Fitting a nanobody to a DUF2188 domain-containing protein

How does a binder cover a surface where greasy side chains lie among charges and exposed backbone? Burying the greasy parts pays, but each polar group stripped of water needs a new partner. That is the problem posed by the strands and loops of our target, a DUF2188 domain-containing protein from the Terrabacteria group.

The target sequence: MAPSFEVWQSPGGKRWAGEDQEEAMLVARRSRRAGTVTELAEVFNPSGELRLRRLAHFDDRVRADRPL

The starting binder, a nanobody of 123 residues: DVQLVESGGGLVQAGGSLRLSCAASGFTVGDNHMYWGRQAPGKGREWVSGIIAKSGRTYYASSVKGRFTISRDNAKNTLYLQMNNLKPEDTALYYCATVQRGPDGYGPPSLYWGQGTQVTVSS

Backbone model:
């Protein structure tokens, strides 16, 4: 099974890729950091079409009090 | 700027082989998940193969597994697709792809691909 999900962070870049959506969401939430934007994207859908779809977007750029 | 330039396509008889190249710039191939996709006339973009950032683990669509091999050369910043035992249904525009942040660094990541290289397999 190909890894269809990617976790991205700005700054920082790509953090993770994997096959399981629940795991991907857990990784995205765990990756959140003050001063960053964390995103979860599906790079290809279950039918195999290459099309990026954003599943989550966490904007922590104004949350300086969040633990790392 | 992110740029991807595919090459190596051509006309080949069924059963033949081709090796595609994807020269990348603006990012490091080995640090990114990289994909090959293809588009036949009148169809959507189909993923074909992928290689994972860092580890280099490879993945294939069932239609090409055992016939196609994705690889990379990080010193040349280049992605490859070796295609063996080609079939007429492999006829398509082939392109490499990756996900990157937009130019402003804060927008949603986008899927980038080159203009592609045509593979035509005759029976």
């Amino acid at each position: 099974m190909a890894p269809s999900f990617e976790v991205w962070q700005s700054p920082g870049g790509k953090r993770w890729a994997g096959e399981d959506q629940e795991e991907a969401m857990l990784v995205a939430r765990r990756s959140r950091r003050a001063g960053t934007v964390t995103e979860l994207a599906e790079v290809f859908n279950p039918s195999g079409e290459l099309r990026l779809r954003r599943l989550a977007h966490f904007d922590d750029r104004v949350r300086a009090d969040r633990p790392l | 700027d992110v740029q991807l330039v595919e090459s190596g396509g051509g006309l080949v008889q069924a059963g033949g082989s081709l090796r595609l190249s994807c020269a990348a710039s603006g990012f490091t191939v080995g640090d990114n998940h990289m994909y090959w996709g293809r588009q036949a006339p009148g169809k959507g973009r189909e993923w074909v193969s992928g290689i994972i950032a860092k580890s280099g683990r490879t993945y294939y669509a069932s239609s090409v597994k055992g016939r196609f091999t994705i690889s990379r050369d990080n010193a040349k910043n280049t992605l490859y697709l070796q295609m063996n035992n080609l079939k007429p249904e492999d006829t398509a525009l082939y392109y490499c792809a990756t996900v990157q942040r937009g130019p402003d660094g804060y927008g949603p990541p986008s899927l980038y691909w080159g203009q592609g290289t045509q593979v035509t397999v005759s029976s």

Numbering runs sequentially along each chain, following no antibody scheme, and CDR1, CDR2 and CDR3 are the binder's variable loops. Every structure here, and every gain, loss or tie, is computed rather than measured.

With histidine in place of Tyr59, does the binder retain, exceed or fall short of its starting affinity? It is predicted to exceed it. In CDR2, tyrosine lies against the target's Met1, Ala2 and Pro3, whereas histidine hydrogen-bonds to the target's Glu19, a plausible source of the gain. The interface shifts elsewhere too: the binder's Asp31 and His33 gain hydrogen bonds to target Lys14 and Phe5 respectively, while its Tyr35 loses one to target Glu6. This candidate becomes the running best.

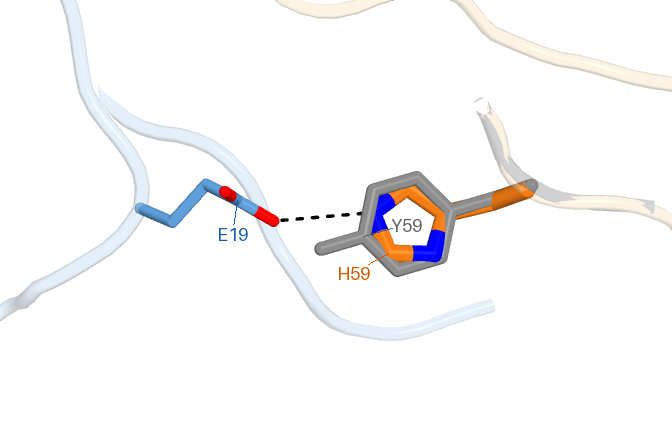
Histidine (orange) in place of Tyr59 (gray) near target Glu19 (blue), with the old binder laid onto the new pose. Dashes in these pictures mark polar contacts in a single prediction; the text goes by what most predictions agree on, which may be fewer bonds.

What is the verdict on tryptophan in place of Gln100, in CDR3? Neutral, by prediction. Both side chains rest against the target's Trp8, and the larger ring finds no further partner. We keep glutamine.

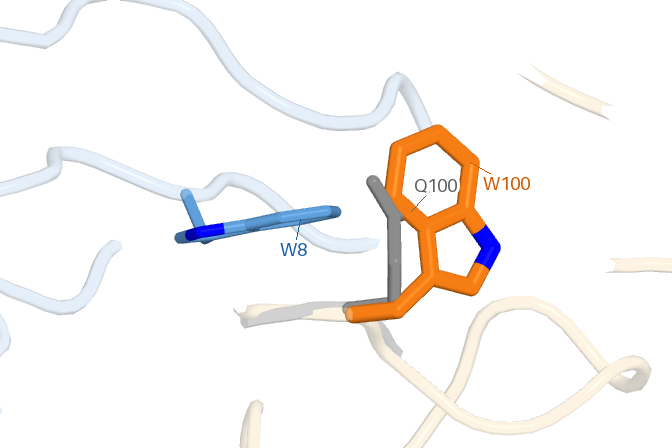
Tryptophan in place of Gln100, with target Trp8.

Does asparagine in place of Pro109 make a better binder? No, it is predicted to make a far poorer one. This CDR3 proline sits against the target's Trp8, and with asparagine the binder cannot be placed reliably. Proline restrains the backbone and offers a nonpolar ring, so a flexible, polar replacement may cost both loop shape and packing. Proline stays.

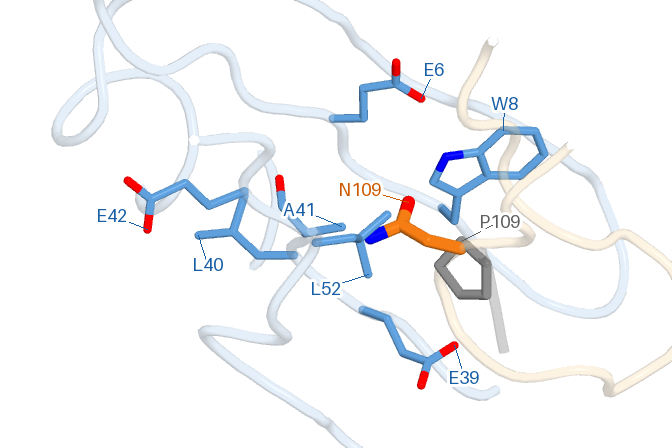
Asparagine in place of Pro109, laid onto the earlier pose near target Trp8, Glu39 and Leu52.

Would we regret ordering glutamine in place of Tyr106? Not really, since predicted binding is about unchanged. Either CDR3 side chain only grazes the target's Ser10, leaving little to lose. The running best stands.

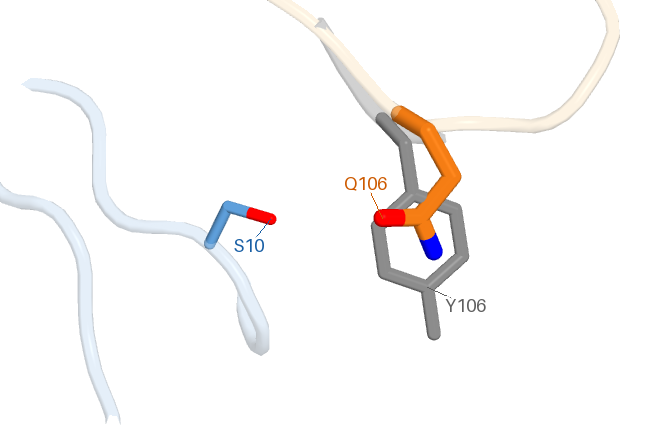
Glutamine in place of Tyr106, with target Ser10.

What follows from tyrosine in place of Leu111? Decline, and the predicted drop is large. This CDR3 leucine nestles against the target's Leu50, Arg51 and Leu52, while the tyrosine candidate yields no trustworthy arrangement. A long, rigid ring with a polar tip may fit that patch poorly. We keep leucine.

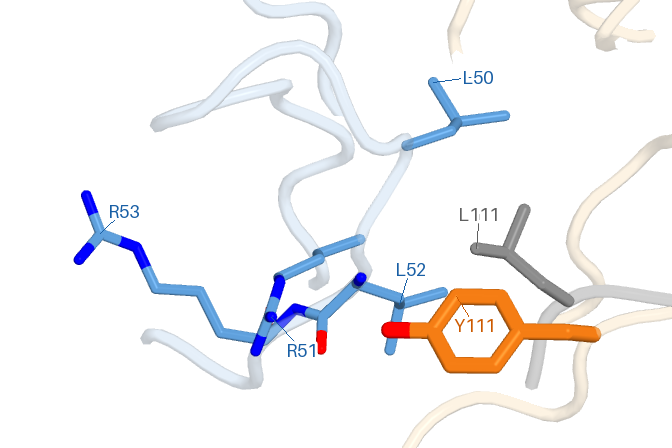
Tyrosine in place of Leu111, laid onto the earlier pose beside target Leu50 through Arg53.

Would leucine in place of Ile52, together with proline in place of Arg101, make the nanobody bind any differently? Yes, it is expected to bind more weakly. In CDR2, leucine touches the target's Glu19 as isoleucine does. In CDR3, proline keeps arginine's contact with target Trp8 but loses target Ser10 and a hydrogen bond to the backbone of target Gln9. The binder's Pro109 gains contact with target Glu39. The losses cast suspicion on the new proline, but neither mutation is tested alone, and both are dropped.

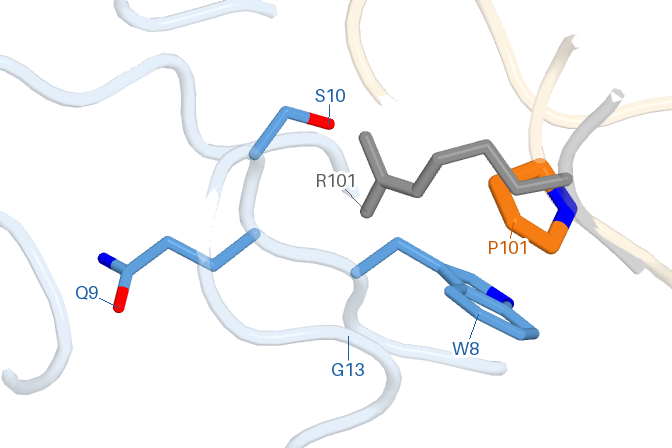
Proline in place of Arg101, with target Trp8, Gln9 and Ser10.

With asparagine in place of His33 and histidine in place of Lys54, does the candidate match, exceed or trail the running best? It exceeds it in predicted binding. In CDR1, His33 touches the target's Ser4, Glu6, Ala17 and Gly18 and hydrogen-bonds to the target backbone at Phe5 and Gly18. Asparagine keeps the Phe5 bond and adds one to Glu6, whose carboxylate suits an amide donor.

In CDR2, Lys54 has no lasting partner, and histidine just brushes target Ala17. The binder's Ile52 and Ala53 settle against target Gly18 and Ala17, while its Asp31 loses the bond to target Lys14. We cannot divide the credit, and both mutations carry forward.

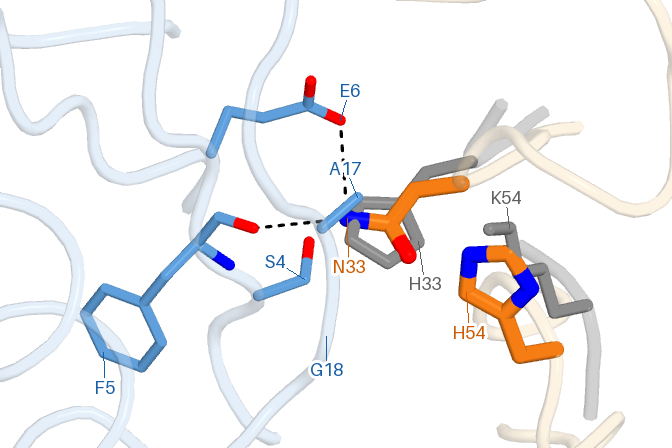
Asparagine in place of His33 and histidine in place of Lys54, with target Phe5, Glu6, Ala17 and Gly18.

How should we judge glycine in place of Pro103? As neutral for computed binding. Neither residue makes lasting contact with the target from this part of CDR3, and the running best is unchanged.

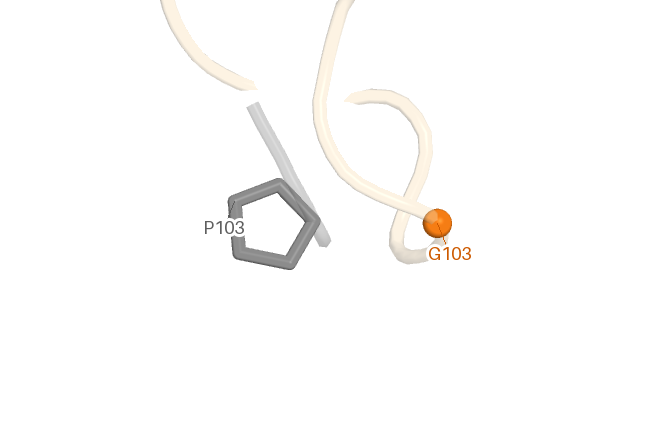
Glycine in place of Pro103, with no target residue close enough to draw.

Is the binder better with tyrosine in place of Pro109 and methionine in place of Leu111? No, it is predicted to be poorer. Tyrosine keeps the contact with target Trp8, reaches the target's Glu39, Ala41 and Leu52, and hydrogen-bonds to that glutamate. Methionine retains target Leu50 and picks up target Val43 but gives up the target's Arg51 and Leu52, and the binder's Trp113 loses target Leu50. The new contacts apparently fail to repay what is disturbed, though either mutation could be responsible. Neither is kept.

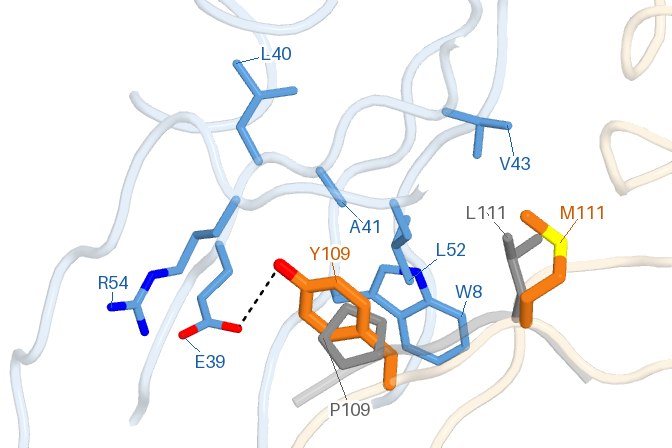
Tyrosine in place of Pro109 and methionine in place of Leu111, with target Trp8, Glu39, Val43 and Leu52.

Would we be sorry to order a binder with lysine in place of Arg101 and glutamine in place of Tyr106? Not really, as modelled binding is much the same. Lysine keeps the positive charge and the contact with target Trp8, but lets go of the target's Gln9 and Ser10. Glutamine loses tyrosine's faint touch on target Ser10 and Pro11, and the binder's Asp31 regains its bond to target Lys14. We adopt neither mutation.

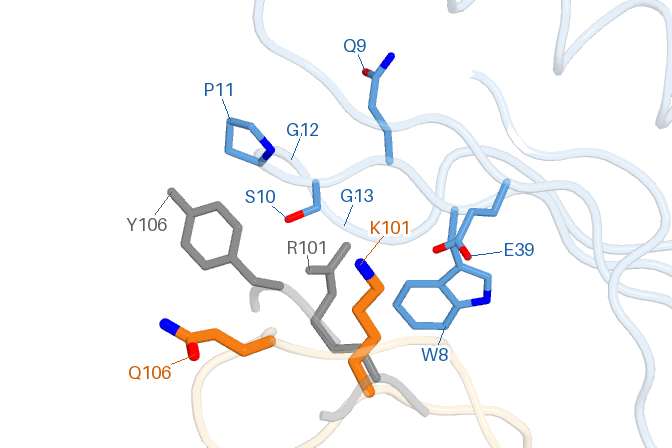
Lysine in place of Arg101 and glutamine in place of Tyr106, with target Trp8 through Gly13.

What verdict describes serine in place of Asn32, in CDR1? Improvement, in predicted binding. Both residues hydrogen-bond to the target's Lys14, and with serine the binder's Asp31 recovers its backbone hydrogen bond to that lysine. Perhaps the smaller side chain lets the loop sit better. Yet the same bond returns in the previous candidate without benefit, so the contacts do not fully explain the gain. Serine joins the running best.

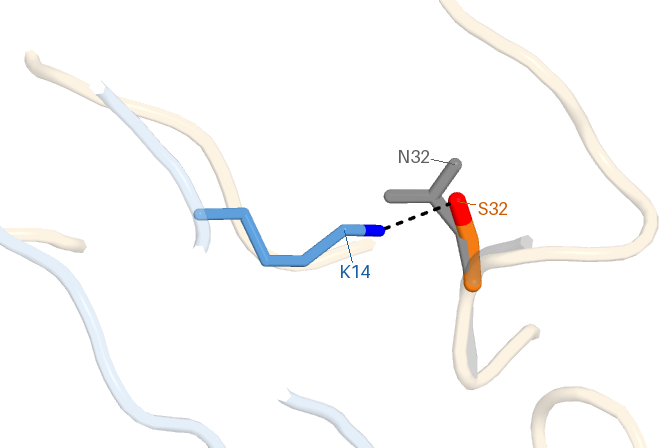
Serine in place of Asn32, with target Lys14.

Would the nanobody bind differently with proline in place of Asn33 and tyrosine in place of His59? Yes, far more weakly, by prediction. Asn33 now hydrogen-bonds to the target's Glu6 and to its backbone at Phe5 and Gly18, while His59 bonds to target Glu19. The candidate has no dependable bound structure. Proline cannot donate a hydrogen bond, and tyrosine reverses an earlier gain, so both may contribute. Both are discarded.

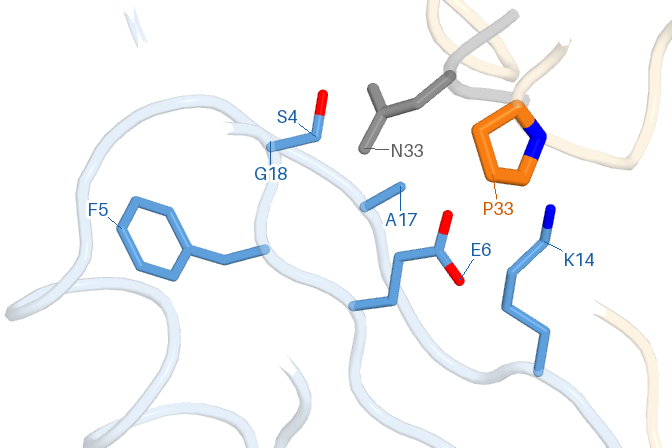
Proline in place of Asn33, with target Phe5, Glu6 and Gly18.

Does valine in place of the binder's Ile52 retain, raise or lower affinity? It is computed to retain it. Both branched side chains lie against the target's Gly18 and Glu19, so isoleucine's extra carbon seems dispensable. With nothing gained, isoleucine stays.

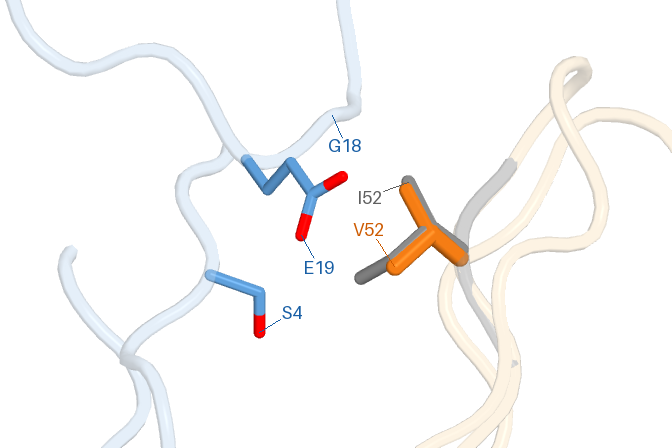
Valine in place of Ile52, with target Ser4, Gly18 and Glu19.

And the verdict on asparagine in place of the binder's Leu111? Severely detrimental to predicted binding. Leucine's fit against the target's Leu50, Arg51 and Leu52 gives way to a complex too uncertain to interpret. Asparagine is close to leucine in size but polar, which suggests that this patch needs hydrocarbon as well as a suitable shape. Leucine remains.

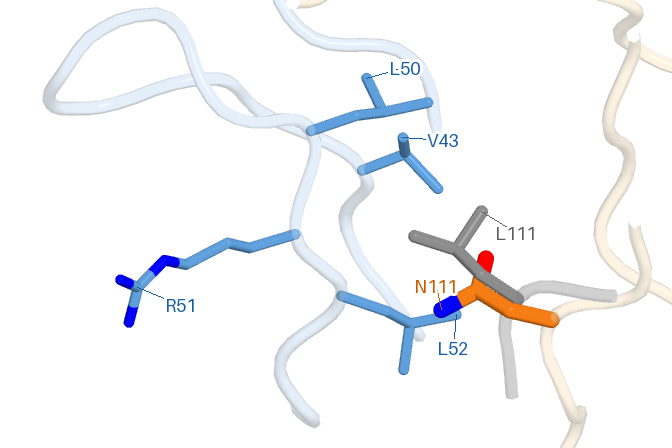
Asparagine in place of Leu111, laid onto the earlier pose near target Val43, Leu50, Arg51 and Leu52.

Do we get a better binder with tryptophan in place of Tyr106? No, the two are predicted to be on par. Tyrosine skims the target's Ser10, while tryptophan leans on both that serine and target Pro11. Fuller contact here seems to earn nothing, and we keep tyrosine.

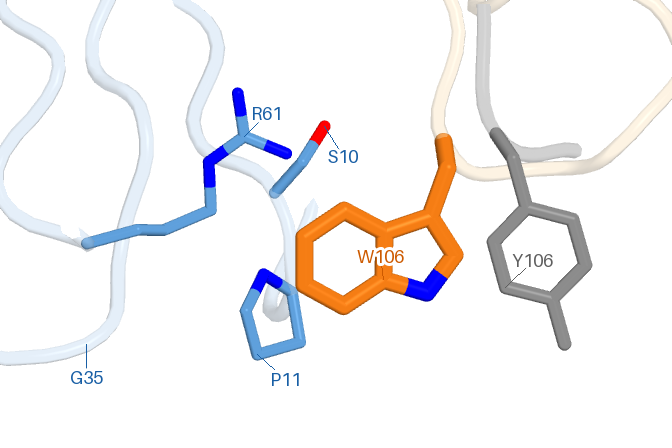
Tryptophan in place of Tyr106, with target Ser10 and Pro11.

Is serine in place of the binder's Asn33 an order we would regret? Probably, because predicted binding gets far worse. Asparagine's hydrogen bonds to the target's Phe5, Glu6 and Gly18 vanish, leaving only glancing contact with its Ser4, Glu6 and Ala17. Serine is polar too, but presumably too short to bridge those partners. Asparagine stays.

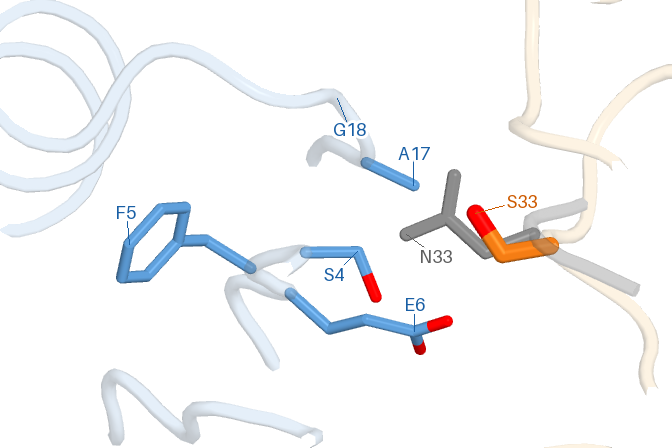
Serine in place of Asn33, with target Ser4, Phe5, Glu6, Ala17 and Gly18.

Which word sums up asparagine in place of Tyr35 with histidine in place of Arg101? Decline, in computed binding. In CDR1, tyrosine hydrogen-bonds to the target's Ser4 and covers its Val43 and Leu50, of which asparagine reaches only Leu50. In CDR3, histidine preserves the contacts with target Trp8 and Ser10. The binder's Asn33 and Arg45 newly touch target Ser4 and Glu49 respectively. Losing tyrosine's reach is a plausible cause, though the pairing leaves that unproven. Neither mutation is retained.

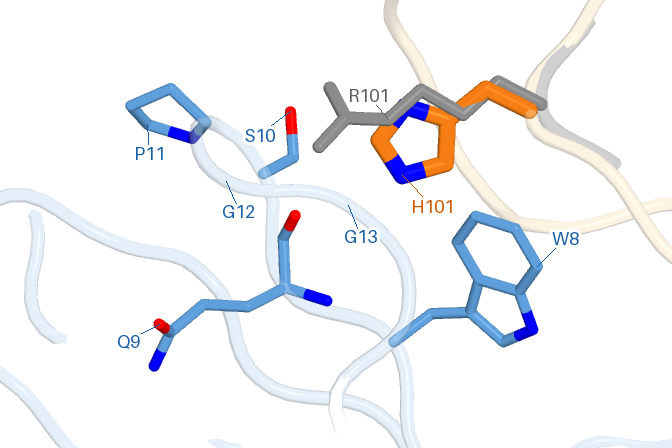
Histidine in place of Arg101, with target Trp8 through Gly13.

The best design overall therefore carries serine in place of Asn32, asparagine in place of His33, histidine in place of Lys54 and histidine in place of Tyr59. It is predicted to bind far better than the start, with a confidently modelled interface.

Its sequence: DVQLVESGGGLVQAGGSLRLSCAASGFTVGDSNMYWGRQAPGKGREWVSGIIAHSGRTHYASSVKGRFTISRDNAKNTLYLQMNNLKPEDTALYYCATVQRGPDGYGPPSLYWGQGTQVTVSS

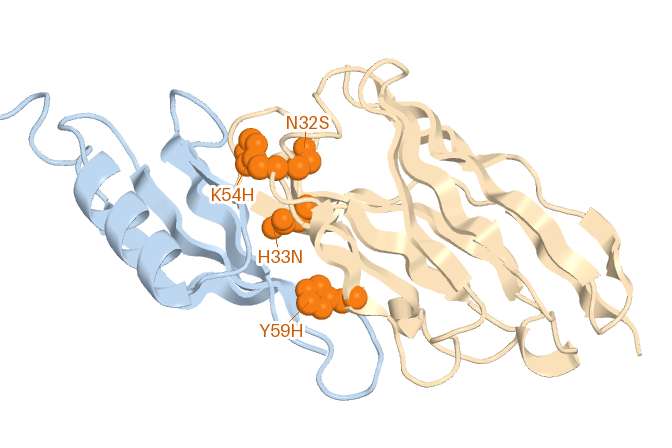
The final complex, with the target pale blue, the binder pale orange and the side chains that differ from the start as orange spheres.

So what does this target want? On its polar side, the predictions favor well-placed hydrogen bonds: binder Asn33 to target Glu6 and the nearby backbone, binder Asp31 and Ser32 to target Lys14, and binder His59 to target Glu19, which also forms a salt bridge with binder Arg57. On its greasy side, they favor the binder's Pro109 against target Trp8 and its Leu111 against target Leu50 through Leu52, supported by the binder's Tyr35, Trp47, Val99 and Trp113.

The predictions tolerate valine at binder position 52, lysine at 101 in the pair tried, and the replacements tried at 100, 103 and 106, without rewarding them. They argue against serine at 33, asparagine at 109, and tyrosine or asparagine at 111. Paired mutations cast less certain doubt on proline at 33 or 101 and on shortening Tyr35. What they favor throughout is a side chain whose reach and chemistry match its partner, with no reward for bulk alone.